# Reading an antibody interface on an anti-sigma factor antagonist

The surface this antibody covers is a stretch of helices bordered by loops, where greasy and aromatic side chains mix with polar ones. It belongs to an anti-sigma factor antagonist from Leptospiraceae, and the sequence may represent just one domain.

Target: MVIRETSSNQVVVITIEGEVDLYNAKELKDILDDKMRKHQYEIVVNLEKVPFMDSSGIGTLVTAMYKLKKYHGNLKVCSVHGSVAKVFKMTGMESHLEVFDTEEMAVQSLISERNSHSD

Starting antibody Fv: VH: EVQLVESGGGLVQPGGSLRLSCAASGFTDDDQVMHWVRQAPGKGLEWVASIDIEIGLGYYADSVKGRFTISADTSKNTAYLQMNSLRAEDTAVYYCARLEVDSTTRTQNIYWGQGTLVTVSS VL: DIQMTQSPSSLSASVGDRVTITCRASQSIYNYLAWYQQKPGKAPKLLIYSASNLASGVPSRFSGSRSGTDFTLTISSLQPEDFATYYCQQFFDSPFGPDTFGQGTKVEIK

Here is the predicted structure of the unmutated complex.
Amino acid sequence: MVIRETSSNQVVVITIEGEVDLYNAKELKDILDDKMRKHQYEIVVNLEKVPFMDSSGIGTLVTAMYKLKKYHGNLKVCSVHGSVAKVFKMTGMESHLEVFDTEEMAVQSLISERNSHSD
Amino acid sequence: EVQLVESGGGLVQPGGSLRLSCAASGFTDDDQVMHWVRQAPGKGLEWVASIDIEIGLGYYADSVKGRFTISADTSKNTAYLQMNSLRAEDTAVYYCARLEVDSTTRTQNIYWGQGTLVTVSS
Amino acid sequence: DIQMTQSPSSLSASVGDRVTITCRASQSIYNYLAWYQQKPGKAPKLLIYSASNLASGVPSRFSGSRSGTDFTLTISSLQPEDFATYYCQQFFDSPFGPDTFGQGTKVEIK
Repeated sequence: MVIRETSSNQVVVITIEGEVDLYNAKELKDILDDKMRKHQYEIVVNLEKVPFMDSSGIGTLVTAMYKLKKYHGNLKVCSVHGSVAKVFKMTGMESHLEVFDTEEMAVQSLISERNSHSD
Repeated sequence: EVQLVESGGGLVQPGGSLRLSCAASGFTDDDQVMHWVRQAPGKGLEWVASIDIEIGLGYYADSVKGRFTISADTSKNTAYLQMNSLRAEDTAVYYCARLEVDSTTRTQNIYWGQGTLVTVSS
Repeated sequence: DIQMTQSPSSLSASVGDRVTITCRASQSIYNYLAWYQQKPGKAPKLLIYSASNLASGVPSRFSGSRSGTDFTLTISSLQPEDFATYYCQQFFDSPFGPDTFGQGTKVEIK
């Protein structure tokens, strides 16, 4: 698993390349926790290059999203496809995580929430 | 080193309630998922519920949804199973279990408690 | 829901016998299958994780294999301490899914 980070309008974009499973999900968790320690509370996770993700990987994203909400932030996901989309549907985690077709849409959604009083 | 200890089992009438506890010790990471698994007398193992201890998010088997509530107190390293509207078919030994994964060696272990007996009889 | 069908439900064997137990998943679970041993009055003990990996402290006479959705636990030479009940468990959808265990296989002394 390779993880790249970029920043756009104070939104951190984490791009994952490779499979995410129970053995490497801790690496992803540690990176997300590090963003919180650095006061970076608005995160997009781009799954375009992720051919496989199990329930441990999805659970890591859900956990991070709820932790970020405690800091008035959020985590959103984009570019889910193939077997990953099936696991999201099978687990019902679409009710917890907002999924967007593109990175731009996910980033823009976070910016809209930032500008809202209800967030 | 690592231990899970269940408590709170006992005899209860149908429609009654019990609260089970699972106390964890020796674990170094508080983001682990805790599971409840039950075993009716002379029967197999059945998953009941799980909780993400870090955020308190619970997941349930269809057979217990709406009747059982799983929760956690991270300051006490303890998971709870609140069992309401108990039925005779809920009679079982209830185990708690926790998966541990070593990402470096790509190995797994699962720790089980000793079990606590719940008897639901009229 | 992912269903696990375990067979046989029981078997009788002698010390030294080769014993084979199977589980079939109702859909692909990849290698997300564990095997457990349980003796009366005791909690289950992990034998095999990820379909084929031997857990720590488990004797090498135990092995696991996968062919598609069919999983096999093998005891190459049965020992007196191996008389127990064996369960498979899928964990592909854990913690989200119910009914993740096979029905169990009781191995009895002949």

Every structure and binding outcome here is computed, with no measurement behind it. Binder residues carry H: for the heavy chain or L: for the light, and target residues have no prefix. Numbering runs sequentially along each chain.

## The CDR-H2, CDR-H3 and CDR-L3 loops

Step 1. What happens with valine in place of H:Ile55 and glutamate in place of L:Phe92?

Result: Predicted binding is much weaker. Originally, H:Ile55 rests against the helix bearing Thr63, Tyr66 and Lys67, while L:Phe92 lies against Phe52 and Met90. The variant cannot be placed reliably on the target. A charge among greasy neighbours is a plausible cause, though the shorter valine may contribute.

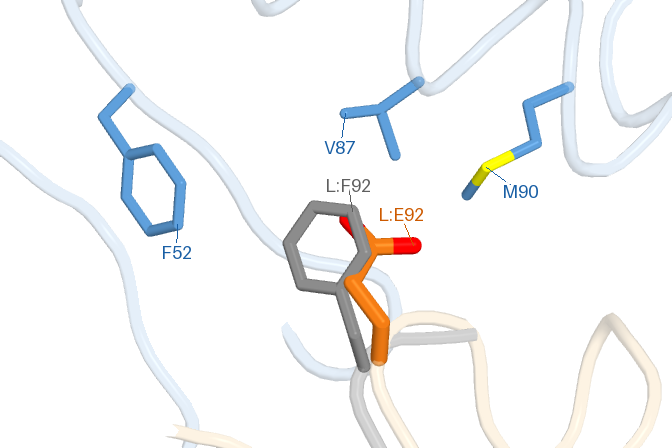
Glutamate in place of L:Phe92, with the old side chain gray, the new one orange, and target Phe52, Val87 and Met90 blue. Dashes in these pictures mark polar contacts in a single prediction; the description keeps to bonds found in a majority of the models.

Step 2. How about tryptophan in place of H:Ser103 and asparagine in place of H:Gln108, both in CDR-H3?

Result: The pair is predicted to be very harmful. H:Ser103 only grazes Tyr23, but H:Gln108 presses on Leu22 and Tyr23 and hydrogen-bonds to the latter. No dependable arrangement emerges afterwards. Asparagine may fall short of this target loop, or tryptophan may crowd it.

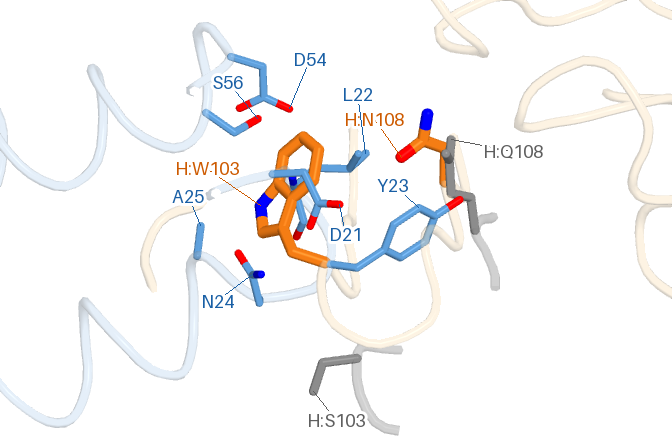
Tryptophan in place of H:Ser103 and asparagine in place of H:Gln108, with target residues including Leu22 and Tyr23.

Step 3. What follows from methionine in place of H:Ile53 and alanine in place of L:Pro95?

Result: Predicted binding is sharply reduced, and the start remains the running best. Neither original residue touches the target consistently, and the variant's placement is uncertain, so contacts do not explain this. Proline's rigidity may help shape CDR-L3.

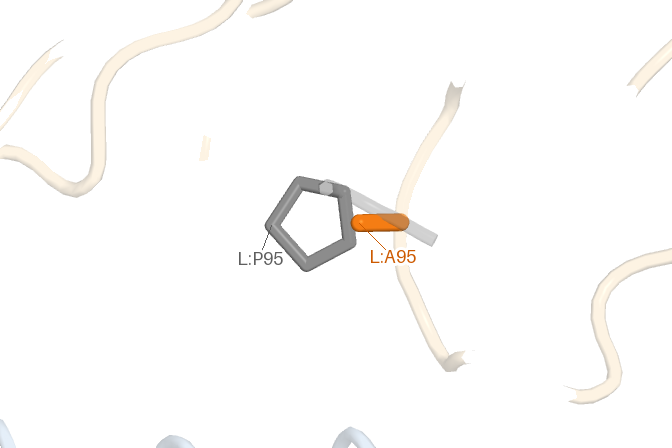
Alanine in place of L:Pro95.

## The CDR1 loops and CDR-L3

Step 4. What do you expect from histidine in place of H:Asp31 and methionine in place of L:Gln27?

Result: This design is predicted to bind much more tightly, and both swaps enter the running best. In CDR-H1, histidine gives up the aspartate's contact with Lys29. In CDR-L1, methionine settles against Met90, which glutamine only brushes. H:Glu54 also gains contact with Thr63. Hydrophobic packing on Met90 is a tempting explanation, but neither swap is tested alone.

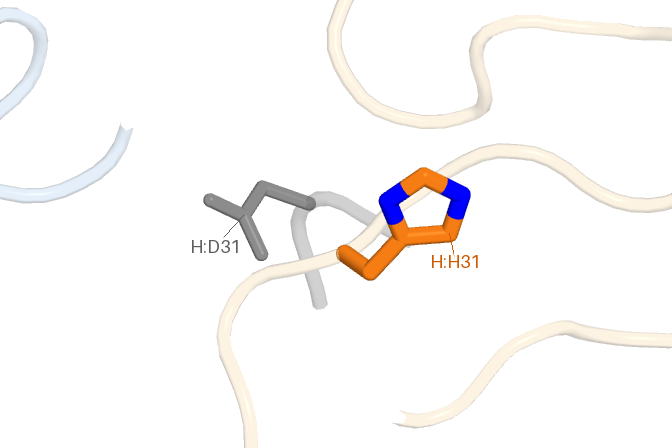
Histidine in place of H:Asp31.

Step 5. And histidine in place of L:Phe91, with alanine in place of L:Ser94?

Result: Predicted binding is essentially unchanged, and neither swap is kept. L:Phe91 skims Leu22 and Ser55, and histidine skims just Ser55. L:Ser94 hydrogen-bonds to Ser55 through its backbone, as does alanine, which probably explains why its hydroxyl can go.

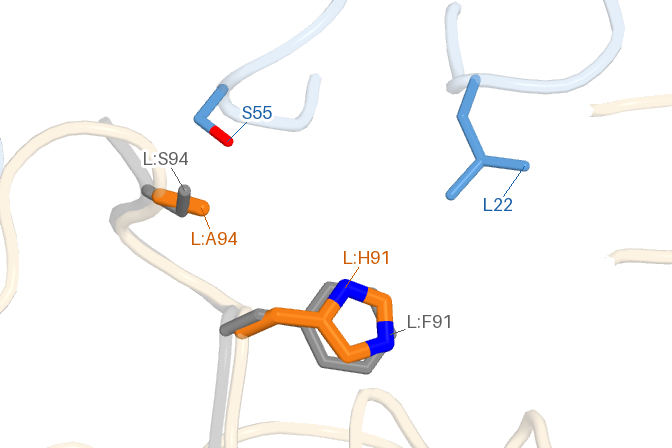
Histidine in place of L:Phe91 and alanine in place of L:Ser94, with target Leu22 and Ser55.

## Across the helices and neighbouring loops

Step 6. Where does methionine in place of H:Leu57, with valine in place of H:Thr107, take us?

Result: To far weaker predicted binding. H:Leu57 leans on Tyr66 and His96, while H:Thr107 hardly reaches Tyr23. The variant has no trustworthy bound structure. Flexible methionine may fit the helices less well than branched leucine, but either swap could be responsible.

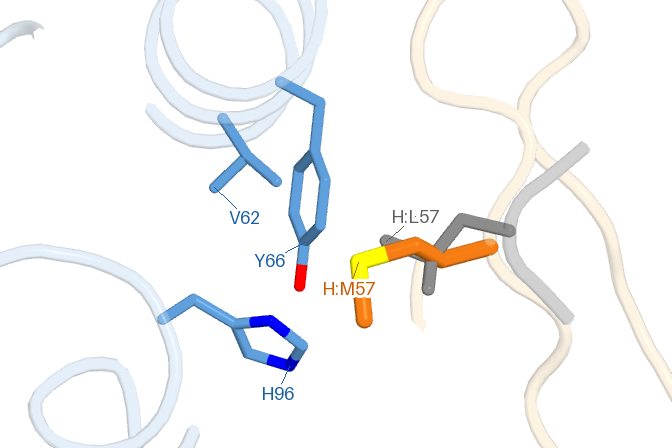
Methionine in place of H:Leu57, with target Val62, Tyr66 and His96.

Step 7. What about leucine in place of H:Val101 and isoleucine in place of L:Phe96?

Result: Together they are predicted to be strongly harmful. The L:Phe96 ring spans Ser55, Ile58, Gly59, Thr91 and Met93, whereas isoleucine holds no lasting contact. Leucine keeps the valine's contact with Leu22 but loses Tyr23, and H:Gln108 slips off Leu22. The ring's breadth seems to matter beyond its greasiness, although the swaps are not separated.

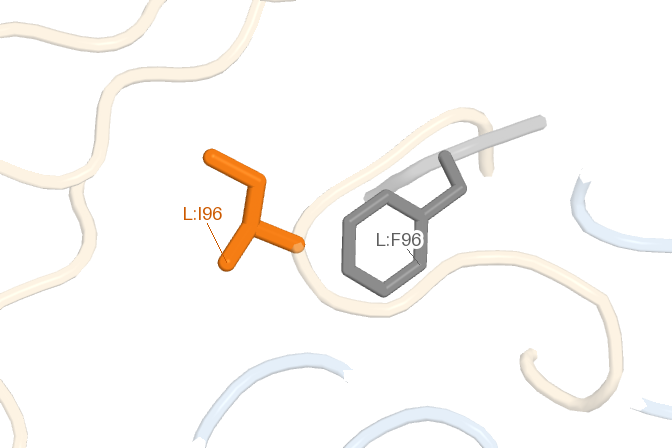
Isoleucine in place of L:Phe96.

## The light chain around Phe52 and Met90

Step 8. How does the design fare with histidine in place of H:Tyr59 and valine in place of L:Tyr32?

Result: It is predicted to bind far more weakly, with no reliable placement. H:Tyr59 has no regular target partner, but L:Tyr32 lies against Phe52 and Asp54 and hydrogen-bonds to Asp54. Valine offers neither ring nor hydroxyl, making it the likelier cause.

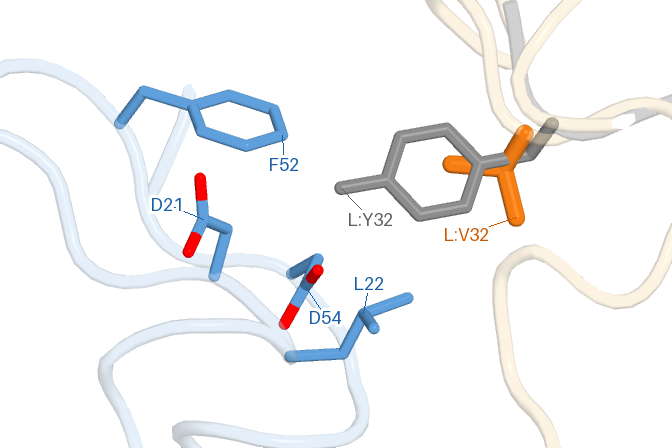
Valine in place of L:Tyr32, with target Asp21, Leu22, Phe52 and Asp54.

Step 9. What comes of tyrosine in place of L:Phe92 and leucine in place of L:Asp93?

Result: Predicted binding is improved, and both swaps are carried forward. Tyrosine only brushes Ser55 and Val87, giving up phenylalanine's packing and its backbone hydrogen bond to Ser55. Leucine now makes such a bond and nestles against Met90 and Thr91, which aspartate scarcely meets. A nonpolar side chain plausibly suits that patch better. Elsewhere, H:Ile55 gains Gly59 and Val62, and H:Asp52 loses its hydrogen bond to Thr63.

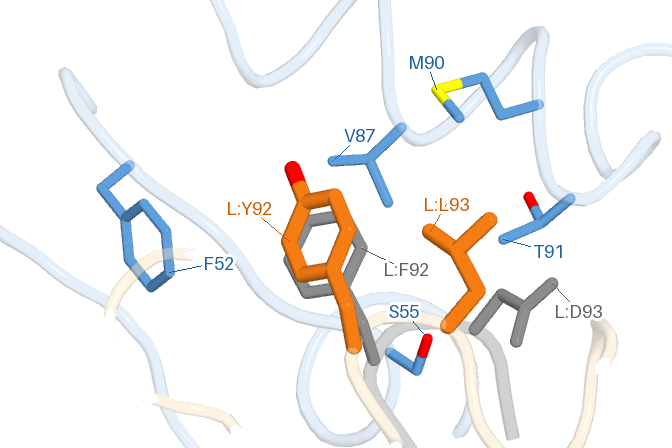
Tyrosine in place of L:Phe92 and leucine in place of L:Asp93, with target Phe52, Ser55, Val87, Met90 and Thr91.

Step 10. What if we put glutamine in place of L:Met27 and serine in place of L:Leu93?

Result: Predicted binding is greatly reduced. Both original side chains sit against Met90. Glutamine merely grazes it, and serine keeps none of leucine's contacts. Uncovering this hydrophobic spot probably accounts for the loss.

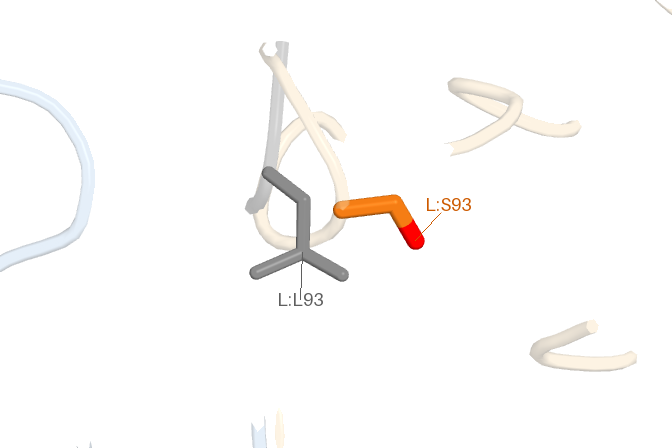
Serine in place of L:Leu93.

Step 11. And asparagine in place of L:Tyr32, with glutamine in place of L:Leu93?

Result: The variant is predicted to bind much more weakly. Asparagine loses Phe52 and Asp54, hydrogen bond included, while glutamine only skims Ser55, Met90 and Thr91. New heavy-chain contacts, including a salt bridge from H:Glu54 to Lys29, do not compensate. These polar amides appear unable to replace the lost packing.

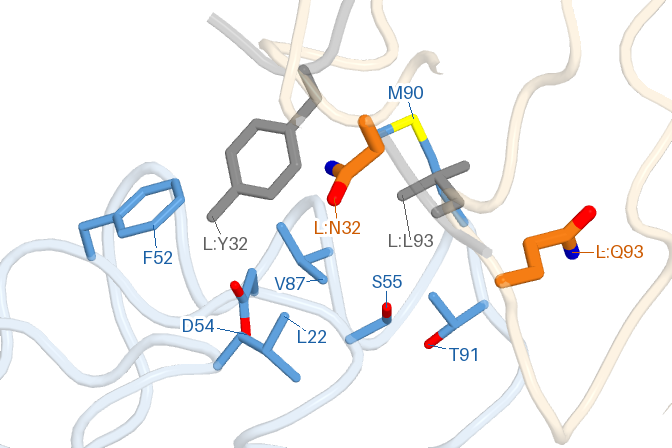
Asparagine in place of L:Tyr32 and glutamine in place of L:Leu93, with target residues including Phe52, Asp54, Met90 and Thr91.

Step 12. What is the effect of asparagine in place of L:Tyr30 and alanine in place of L:Ser94?

Result: Predicted binding is weaker. Tyrosine rests on Phe52, which asparagine hardly reaches, while alanine makes a backbone hydrogen bond to Ser55. Since that alanine belongs to the pair predicted to be harmless in step 5, suspicion falls on the lost ring.

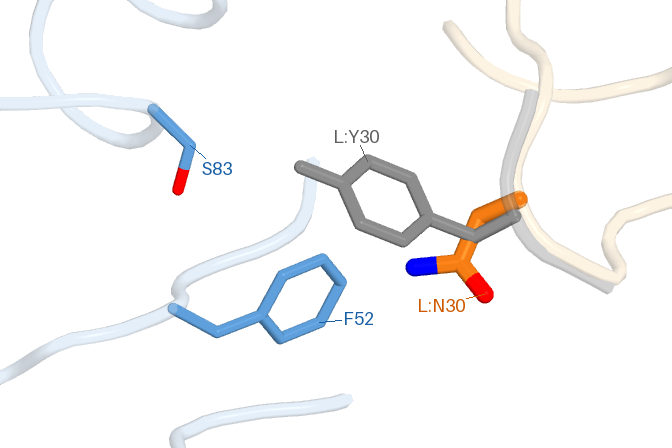
Asparagine in place of L:Tyr30, with target Phe52 and Ser83.

Step 13. How about methionine in place of L:Tyr32 and proline in place of L:Tyr92?

Result: These swaps are predicted to be very harmful, leaving step 9's design as the running best. The variant's position on the target is unresolved. Methionine cannot reproduce tyrosine's hydrogen bond to Asp54. L:Tyr92 touches Ser55 and Val87 only lightly, but proline could distort its loop.

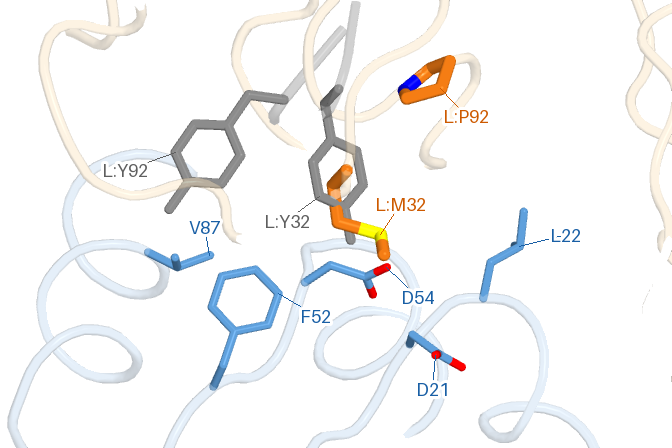
Methionine in place of L:Tyr32 and proline in place of L:Tyr92, with target residues including Phe52, Asp54 and Val87.

## CDR-H2 and the helix bearing Val62

Step 14. What happens with methionine in place of H:Asp52 and glutamine in place of L:Met27?

Result: Predicted binding is stronger, and both swaps are kept. The aspartate has no stable target contact by now, whereas H:Met52 reaches Gly59 and Val62. Glycine leaves room on a helix surface, which a long nonpolar side chain plausibly fills. H:His31 also gains Lys29, and L:Tyr32 gains Leu22. Glutamine loosens the contact with Met90, so the gain more likely comes from H:Met52, and step 10's loss more likely from removing L:Leu93.

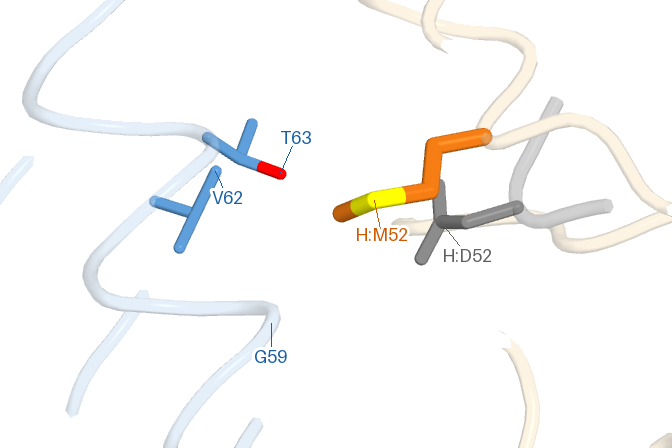
Methionine in place of H:Asp52, with target Gly59, Val62 and Thr63.

## The whole interface

Step 14's design is the overall best, with a confidently modelled interface and much stronger predicted binding than the start. It differs from the start by H:His31, H:Met52, L:Tyr92 and L:Leu93.

Final design: VH: EVQLVESGGGLVQPGGSLRLSCAASGFTDDHQVMHWVRQAPGKGLEWVASIMIEIGLGYYADSVKGRFTISADTSKNTAYLQMNSLRAEDTAVYYCARLEVDSTTRTQNIYWGQGTLVTVSS VL: DIQMTQSPSSLSASVGDRVTITCRASQSIYNYLAWYQQKPGKAPKLLIYSASNLASGVPSRFSGSRSGTDFTLTISSLQPEDFATYYCQQFYLSPFGPDTFGQGTKVEIK

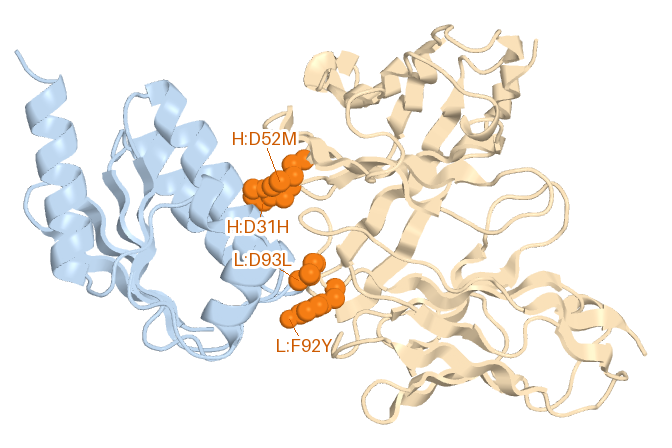
The final complex, with the target pale blue, the binder pale orange and side chains that differ from the start as orange spheres.

So what does this target want? Every step pairs two swaps, so lessons about single positions are inferences. On the helices, the predictions favor hydrophobic coverage: L:Leu93 on Met90 and Thr91, H:Met52 on Gly59 and Val62, the broad ring of L:Phe96 from Ile58 to Met93, and branched H:Ile55 and H:Leu57 around Tyr66.

At the target's loops, they favor aromatic L:Tyr30 and L:Tyr32 against Phe52, with compact H:Val101 beside Leu22 and Tyr23. They also favor hydrogen bonds from L:Tyr32 to Asp54, from H:Gln108 to Tyr23, and from the CDR-L3 backbone to nearby Ser55.

The predictions argue against trading those rings for smaller side chains, putting polar residues in place of L:Leu93, putting glutamate or proline in place of L:Tyr92, and assuming that a loop residue without target contacts is free to change.